# Side-chain changes in a minibinder against a Siphonobacter nuclease

The target was a nuclease from Siphonobacter, possibly a single domain of it.

Target sequence: MAARLASNLLIENLKQEVNGLLYTSESDAPFEVNALPEWQEETPPEAEALRTLLGLEADVPVKIQKIESFFRPLLKTYDWFGEEENQTVERYQQLKSFVATQLTKPQVYRVGEVEIDIYIVGQSVDGPWVSLKTKATETE

Starting minibinder sequence: NRRIERFERELRRLLERAAKSKNRSFREFFIEYINSFRRRLRNGEGGGSFDEFEVRLFIRFAERRLRRQEQ

Structure prediction before any mutation:
């Protein structure tokens, strides 16, 4: 049973969890950790509220994704995996566990198409909201 | 169909880069490494499903290894 961290320490630890970790899609992108101070509600933002928080135009698509669906493909292993690939999956497992134990009401937002900004948003135990951001490239 | 052609194009590009490596041991190993994956992709296409995420992941990790060898 892990102790829950207040937001300033949580952000520092989350940065450590993702340091050097890449999100792999058709591109590779690091993760960024930020406070989300303008969101002071007790529920995650709905898509329109997120557009406002990020200064997005009304026509930018925002899709909400479950946290489990975000992590599920990242946790698969394959026969050609070597040490580096297996370590990356272990890092994703650790990140998923950290999010699950340290953040409440986690929600994933996919912003845009083809070049997609992905935000994982959740609330720290002392009230502030934080975001974990990465990027995907997904062509059809 | 178009996605498979795109994946094959990316894998061929990786093969061309591997062929340029001055390290013969790495070059011979990595060409077979990529070609072994291509054979599995072809076999999945011909008689079973393929995992599109797996192919994308292979291409990205292979690219990273090539970049390190090229430095």
């Amino acid at each position: 049973m892990a102790a829950r961290l207040a937001s300033n320490l949580l952000i520092e630890n989350l940065k450590q969890e993702v340091n050097g970790l890449l999100y792999t899609s058709e591109s590779d992108a690091p993760f960024e950790v930020n406070a989300l101070p303008e969101w002071q509600e007790e529920t995650p933002p709905e898509a329109e509220a997120l557009r406002t928080l990020l200064g997005l135009e009304a026509d930018v698509p925002v899709k909400i994704q479950k946290i489990e669906s975000f992590f599920r493909p990242l946790l698969k292993t394959y026969d050609w995996f070597g040490e580096e690939e297996n370590q990356t999956v272990e890092r994703y497992q650790q990140l998923k566990s950290f999010v699950a134990t340290q953040l409440t009401k986690p929600q994933v937002y996919r912003v845009g198409e083809v070049e997609i900004d992905i935000y994982i948003v959740g609330q720290s135990v002392d009230g502030p909201w934080v975001s974990l951001k990465t990027k995907a490239t997904e062509t059809e | 169909n178009r996605r498979i052609e795109r994946f094959e194009r990316e894998l061929r590009r990786l093969l061309e880069r591997a062929a340029k490596s001055k390290n013969r041991s790495f070059r011979e190993f990595f060409i077979e490494y990529i070609n072994s994956f291509r054979r599995r992709l072809r076999n999945g296409e011909g008689g079973g499903s393929f995992d599109e995420f797996e192919v994308r992941l292979f291409i990205r990790f292979a690219e990273r290894r090539l970049r390190r060898q090229e430095q």

Each effect reported here comes from assessing a predicted complex, so structures and outcomes alike were computed rather than measured.

(1) With Y33F+F53Y, predicted affinity rose over the starting design. In the binder's second helix, Y33 had only grazed target W80, whereas F33, lacking the hydroxyl, lay against it. In the third helix, Y53 kept the contact that F53 had made with target P73. Better nonpolar packing around W80 may explain the gain, although the changes were not tested separately. This mutant became the running best.

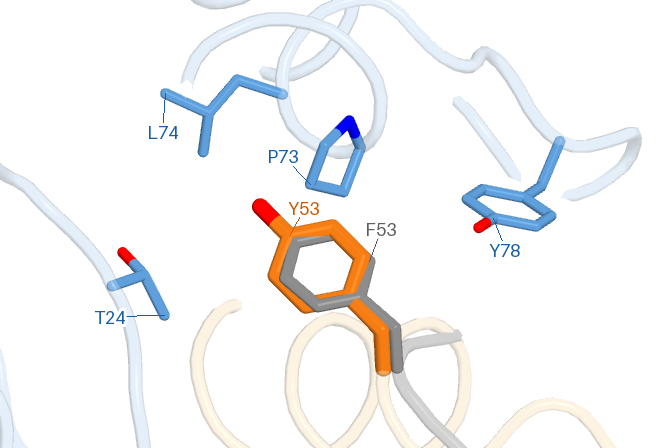
F53Y beside target T24, P73, L74 and Y78, with the old side chain gray, the new one orange and target residues blue. Dashes in these pictures mark polar contacts in a single prediction; only those that persist from model to model count as bonds in the text.

(2) E54M had a strongly negative predicted effect. In the third helix, E54 had rested against target Y78 and W80 and hydrogen-bonded to W80, despite the like charge of target D79 nearby. Methionine kept the packing and removed that repulsion, but lost the hydrogen bond, and binder F37 lost contact with W80. The bond was probably worth more than the repulsion cost, and E54 stayed.

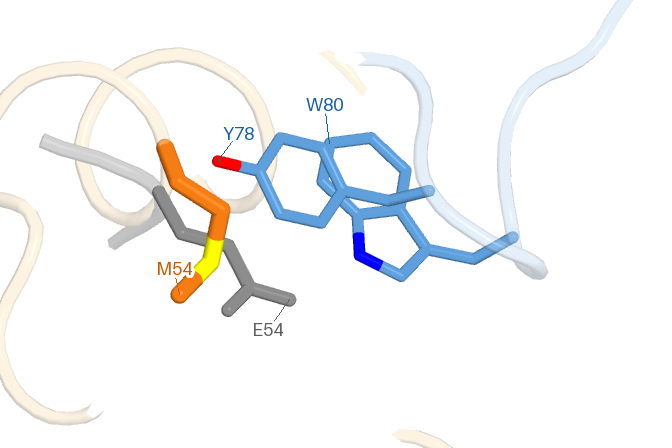
E54M with target Y78 and W80.

(3) Computed binding went up with R40K, which was carried forward. Arginine and lysine at this second-helix position both formed a salt bridge with target D79, so the contacts did not explain the improvement.

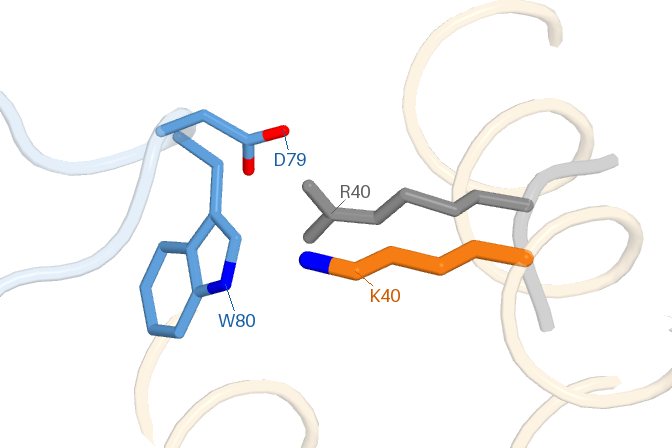
R40K with target D79 and W80.

(4) F58M+R68L left predicted affinity essentially unchanged and was not adopted. In the third helix, methionine took over the phenylalanine's contact with target W80, while leucine gave up the salt bridge from R68 to target E84. The bridges from binder K40 to target D79 and binder R64 to target D28 also disappeared. Unless gains masked losses, position 58 tolerated another hydrophobic residue and R68 was dispensable.

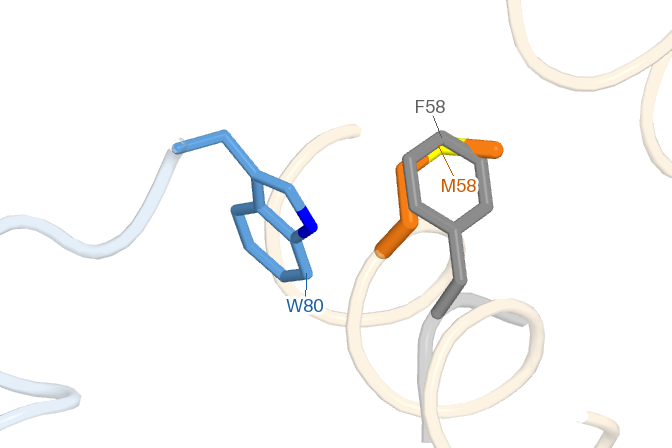
F58M with target W80.

(5) For F37A+R64H, computed binding went down sharply, and the mutant was discarded. The model could not place the binder reliably, leaving no new contacts to interpret. Previously, F37 had lain against target W80 and R64 had paired with target D28. Alanine lacks the ring, and histidine is shorter than arginine and mostly uncharged, so either change could have been responsible.

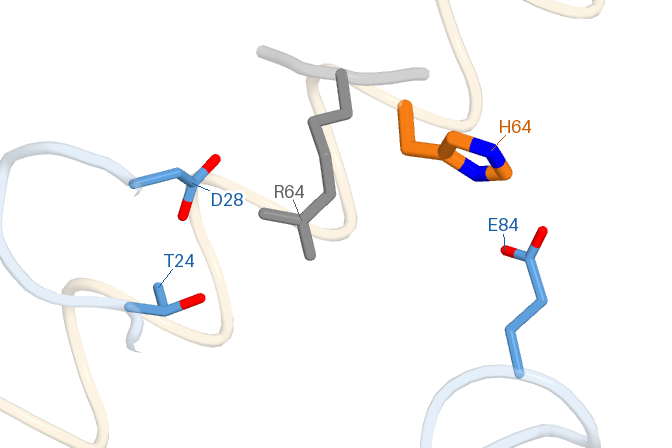
R64H with target T24, D28 and E84.

(6) The predicted effect of S36R was negative, and the running best stood. Neither serine nor arginine at this second-helix position touched the target consistently. Binder R56 gained a contact with target S25, but that offered no clear reason for the decline.

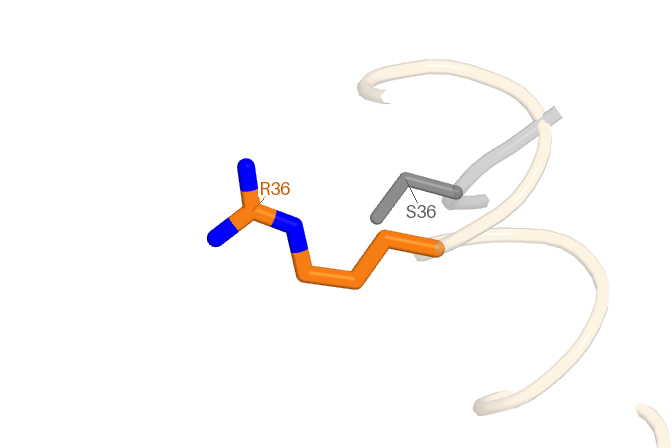
S36R, with no target residue close enough to be drawn.

(7) Y53D+E54D made predicted affinity fall steeply and was rejected, with no trustworthy model of the complex. The first change removed the ring that had met target P73. The second kept the charge but shortened the side chain, perhaps putting target W80 beyond hydrogen-bonding reach. Placing another acid near an already acidic surface may also have hurt.

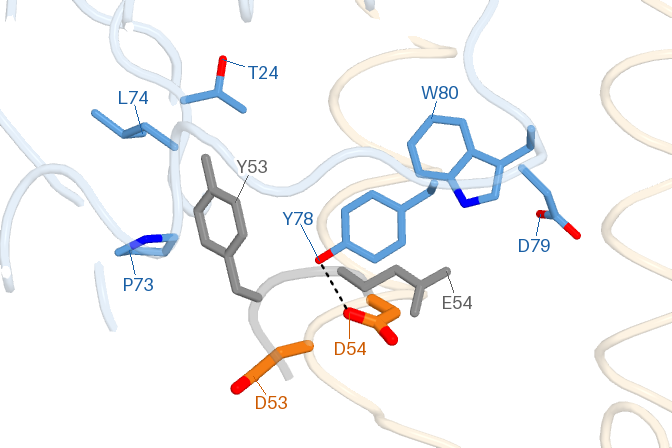
Y53D and E54D with target T24, P73, L74, Y78, D79 and W80.

(8) With R2Q+R6A in the first helix, computed binding went down, so both arginines were retained. Position 2 made no lasting contact before or after, but alanine lost the salt bridge from R6 to target E26 and its hydrogen bond to target T139. Binder F29 and E32 now met target W80 while F37 left it, suggesting that the binder had shifted.

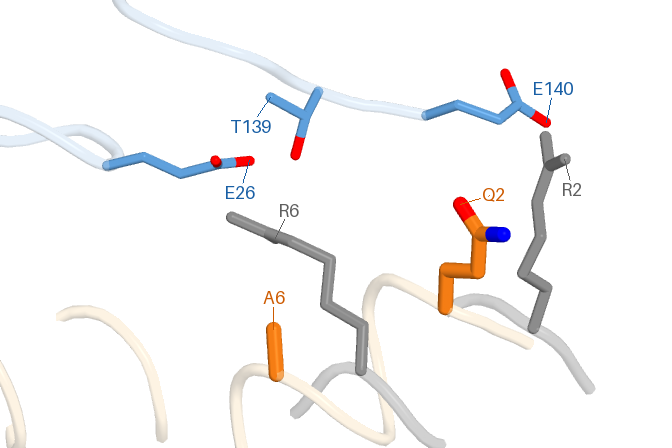
R2Q and R6A with target E26, T139 and E140.

(9) R2N+R65V was set aside after a large fall in predicted affinity. N2 merely brushed target E140, where R2 had made no regular contact. In the third helix, valine lost the salt bridge from R65 to target E85, and binder F37 and K40 also lost their partners. The missing charge and valine's low helix propensity were plausible causes, though R2N may have contributed.

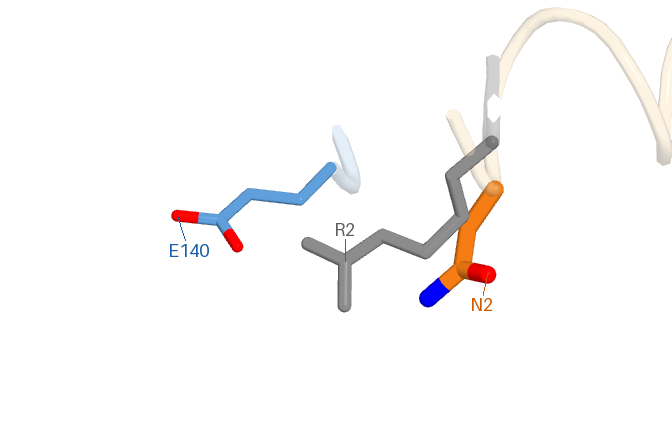
R2N with target E140.

(10) The predicted effect of E54Y+R64L was strongly negative, and neither change was kept. No dependable binding arrangement emerged. Tyrosine put a bulky ring where a carboxylate had hydrogen-bonded to target W80, and leucine could not replace the salt bridge from R64 to target D28. The shares of the loss could not be separated.

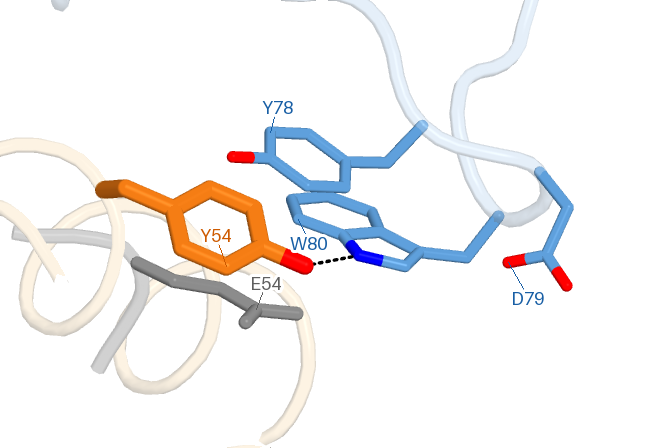
E54Y with target Y78, D79 and W80.

(11) Computed binding went far down with E54L+L57Q, leaving the running best in place and the mutant's position on the target uncertain. L57, in the third helix, had nestled among target T24, Y78, W80 and F81, a largely aromatic site that probably suited a polar amide poorly. However, leucine at 54 also removed the group that hydrogen-bonded to W80, so L57Q could not be blamed alone.

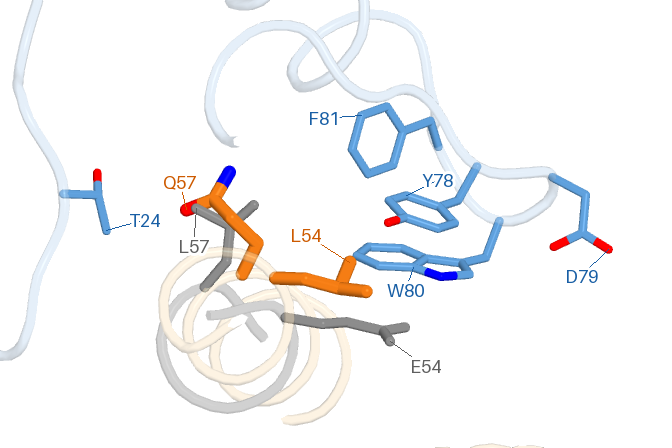
E54L and L57Q with target T24, Y78, D79, W80 and F81.

(12) With S36R+F61A, predicted affinity rose, giving a new running best. R36 again made no consistent contact. In the third helix, F61 had touched target W80 and E85; alanine touched only W80, and binder R64 gained a salt bridge to target E84. Because S36R alone had been unfavorable on the same background, the gain pointed to F61A. Removing the ring may have let the helix settle more comfortably against the target.

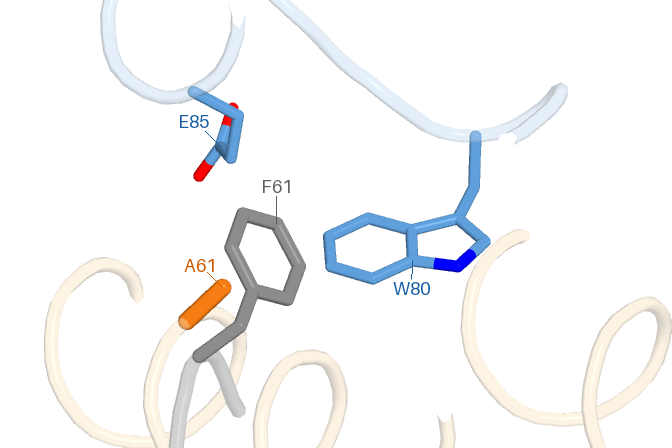
F61A with target W80 and E85.

(13) K40Y+R65F sent computed binding sharply down and was dropped. Y40 lay against target D79 and W80 but could not reproduce the lysine's salt bridge to D79. F65 lost the bridge to target E85 and found no stable partner. Aromatic rings appeared to be poor substitutes for positive charge at one or both positions.

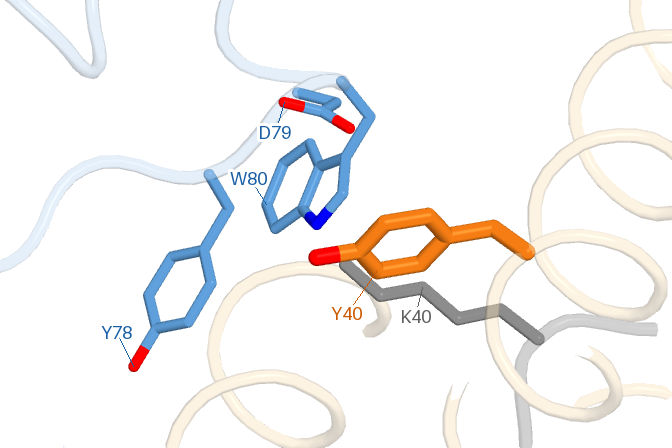
K40Y with target Y78, D79 and W80.

(14) Predicted affinity fell greatly with K40A+F58K, which was not retained. A40 no longer reached target D79. K58 still touched target W80, but brought a charge into a place where phenylalanine and methionine had served, and binder F37 lost its W80 contact. Either the missing salt bridge or the disturbed hydrophobic cluster could have accounted for the fall.

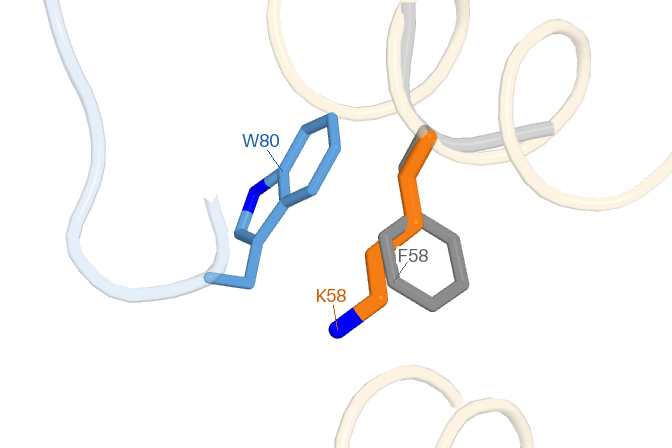
F58K with target W80.

(15) Y53N+A61W had a negative predicted effect, so the running best was unchanged. N53 traded ring packing against target P73 for hydrogen bonds to the P73 backbone and target Y78. W61 touched target W80 and E85 and hydrogen-bonded to E85. Meanwhile, the bridges from binder K40 to target D79 and binder R64 to target E84 were lost. The result fitted a preference for a small residue at 61, though Y53N may have shared the cost.

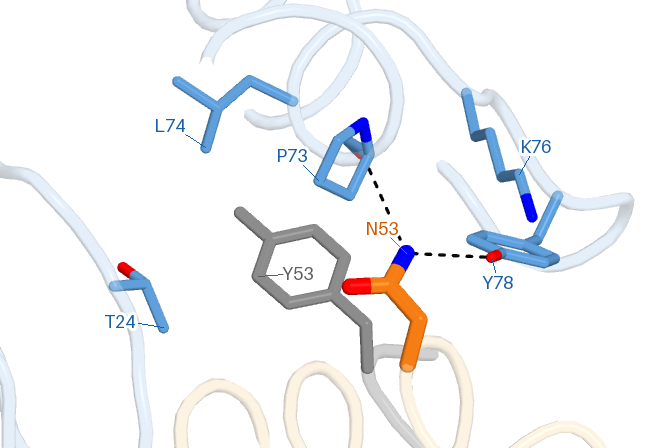
Y53N with target T24, P73, L74, K76 and Y78.

(16) For S21V+R56L, computed binding went up, and both changes entered the running best. Position 21, in a binder loop, stayed off the interface. In the third helix, L56 still lay against target E26 but lost the arginine's salt bridge to it and its contact with target S25. Binder R6 also lost its bridge to E26. In exchange, binder Y53 touched target T24 and hydrogen-bonded to its backbone, and binder D51 regained a bridge to target K76. A better fit around Y53 may have outweighed the losses, but neither change was isolated.

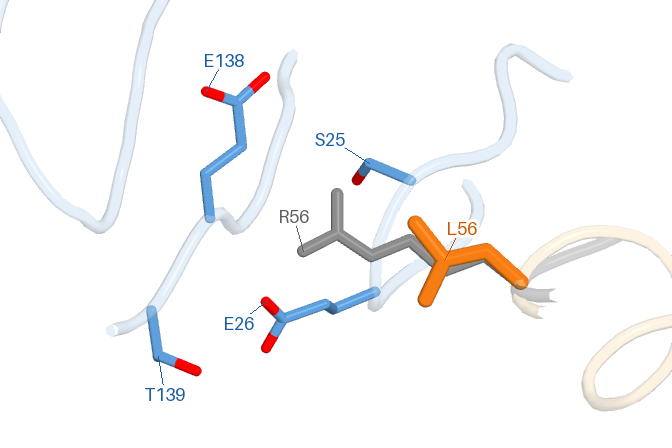
R56L with target S25, E26, E138 and T139.

(17) The predicted effect of F58W+R64N was large and negative, and the mutant was abandoned. W58 maintained contact with target W80, but binder F33 and F37 lost theirs, possibly crowded out by the larger ring. N64, short and neutral, only skimmed target E84, whereas R64 had formed salt bridges with both it and target D28.

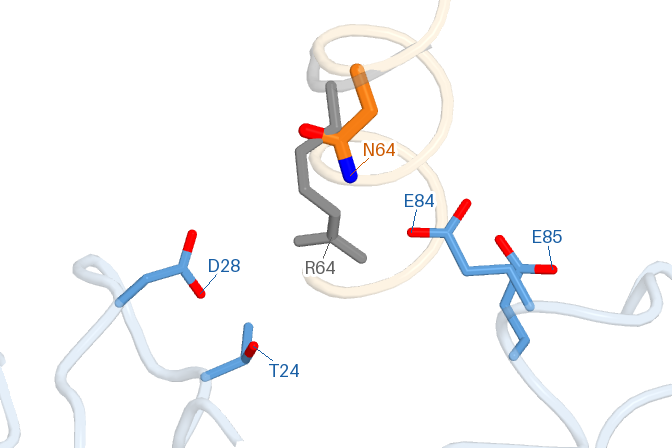
R64N with target T24, D28, E84 and E85.

(18) With F37H+E63Q, predicted affinity fell markedly, and the running best held. H37 kept the phenylalanine's contact with target W80 and added a hydrogen bond to it, while position 63 in the third helix stayed clear of the target. However, binder E54 no longer lay against W80, nor binder L57 against target Y78. The more polar ring may have unsettled this cluster, although E63Q was not tested alone.

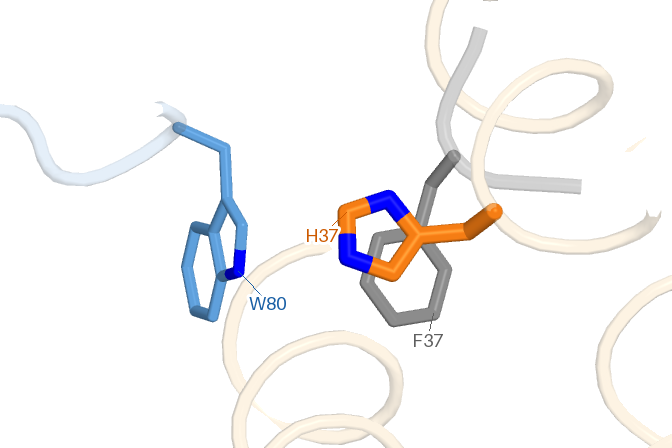
F37H with target W80.

(19) E54L made computed binding go down steeply and was rejected. Like methionine, leucine still touched target Y78 and W80 and relieved the repulsion from target D79, but lost the hydrogen bond to W80. Binder F37 again lost contact with W80. Together, these single changes suggested that the glutamate helped hold the tryptophan in a position that suited the surrounding binder residues.

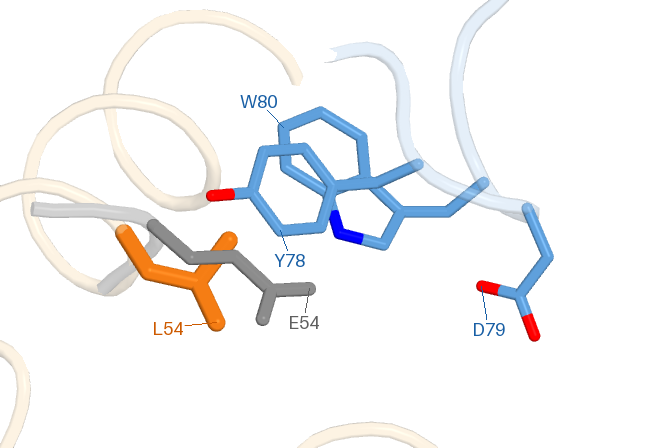
E54L with target Y78, D79 and W80.

The best design overall was mutant 16, carrying S21V+Y33F+S36R+R40K+F53Y+R56L+F61A. Its predicted affinity was far above that of the starting design, and its interface was modelled with confidence.

Final sequence: NRRIERFERELRRLLERAAKVKNRSFREFFIEFINRFRRKLRNGEGGGSFDEYEVLLFIRAAERRLRRQEQ

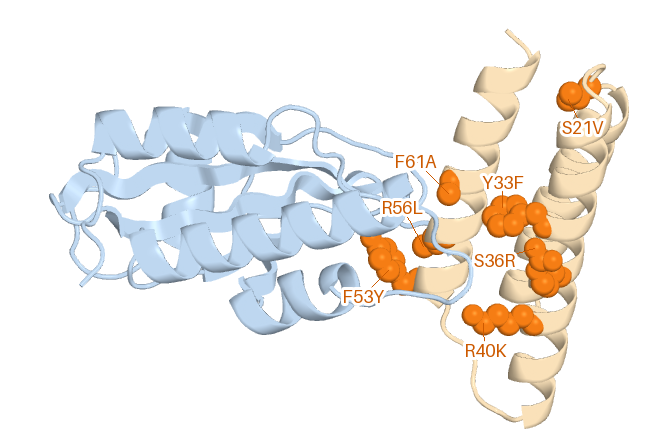
The whole final complex, with the target pale blue, the binder pale orange and side chains that differ from the start shown as orange spheres.

The predictions favored a binder built around target W80, with hydrophobic side chains at 33, 37, 57 and 58, a small residue at 61, and glutamate at 54 to supply a hydrogen bond. The evidence was strongest for E54, since methionine and leucine each caused a large predicted loss on their own. Beside this core, the best design placed Y53 against target T24, P73 and L74, L56 against target E26, and D51 against target K76 and Y78.

Around the edge, the predictions favored positive charges facing the target's acids: K40 for D79, R64 for D28 and E84, and R65 for E85, although the losses at these positions all came from paired changes. Binder R60 also paired with target D28 but was never varied, R6 reached target T139, and R68 appeared expendable. The predictions argued against replacing E54, stripping the charge from 40, 64 or 65, introducing polar residues at 37, 57 or 58, and crowding target W80 with larger rings at 58 or 61.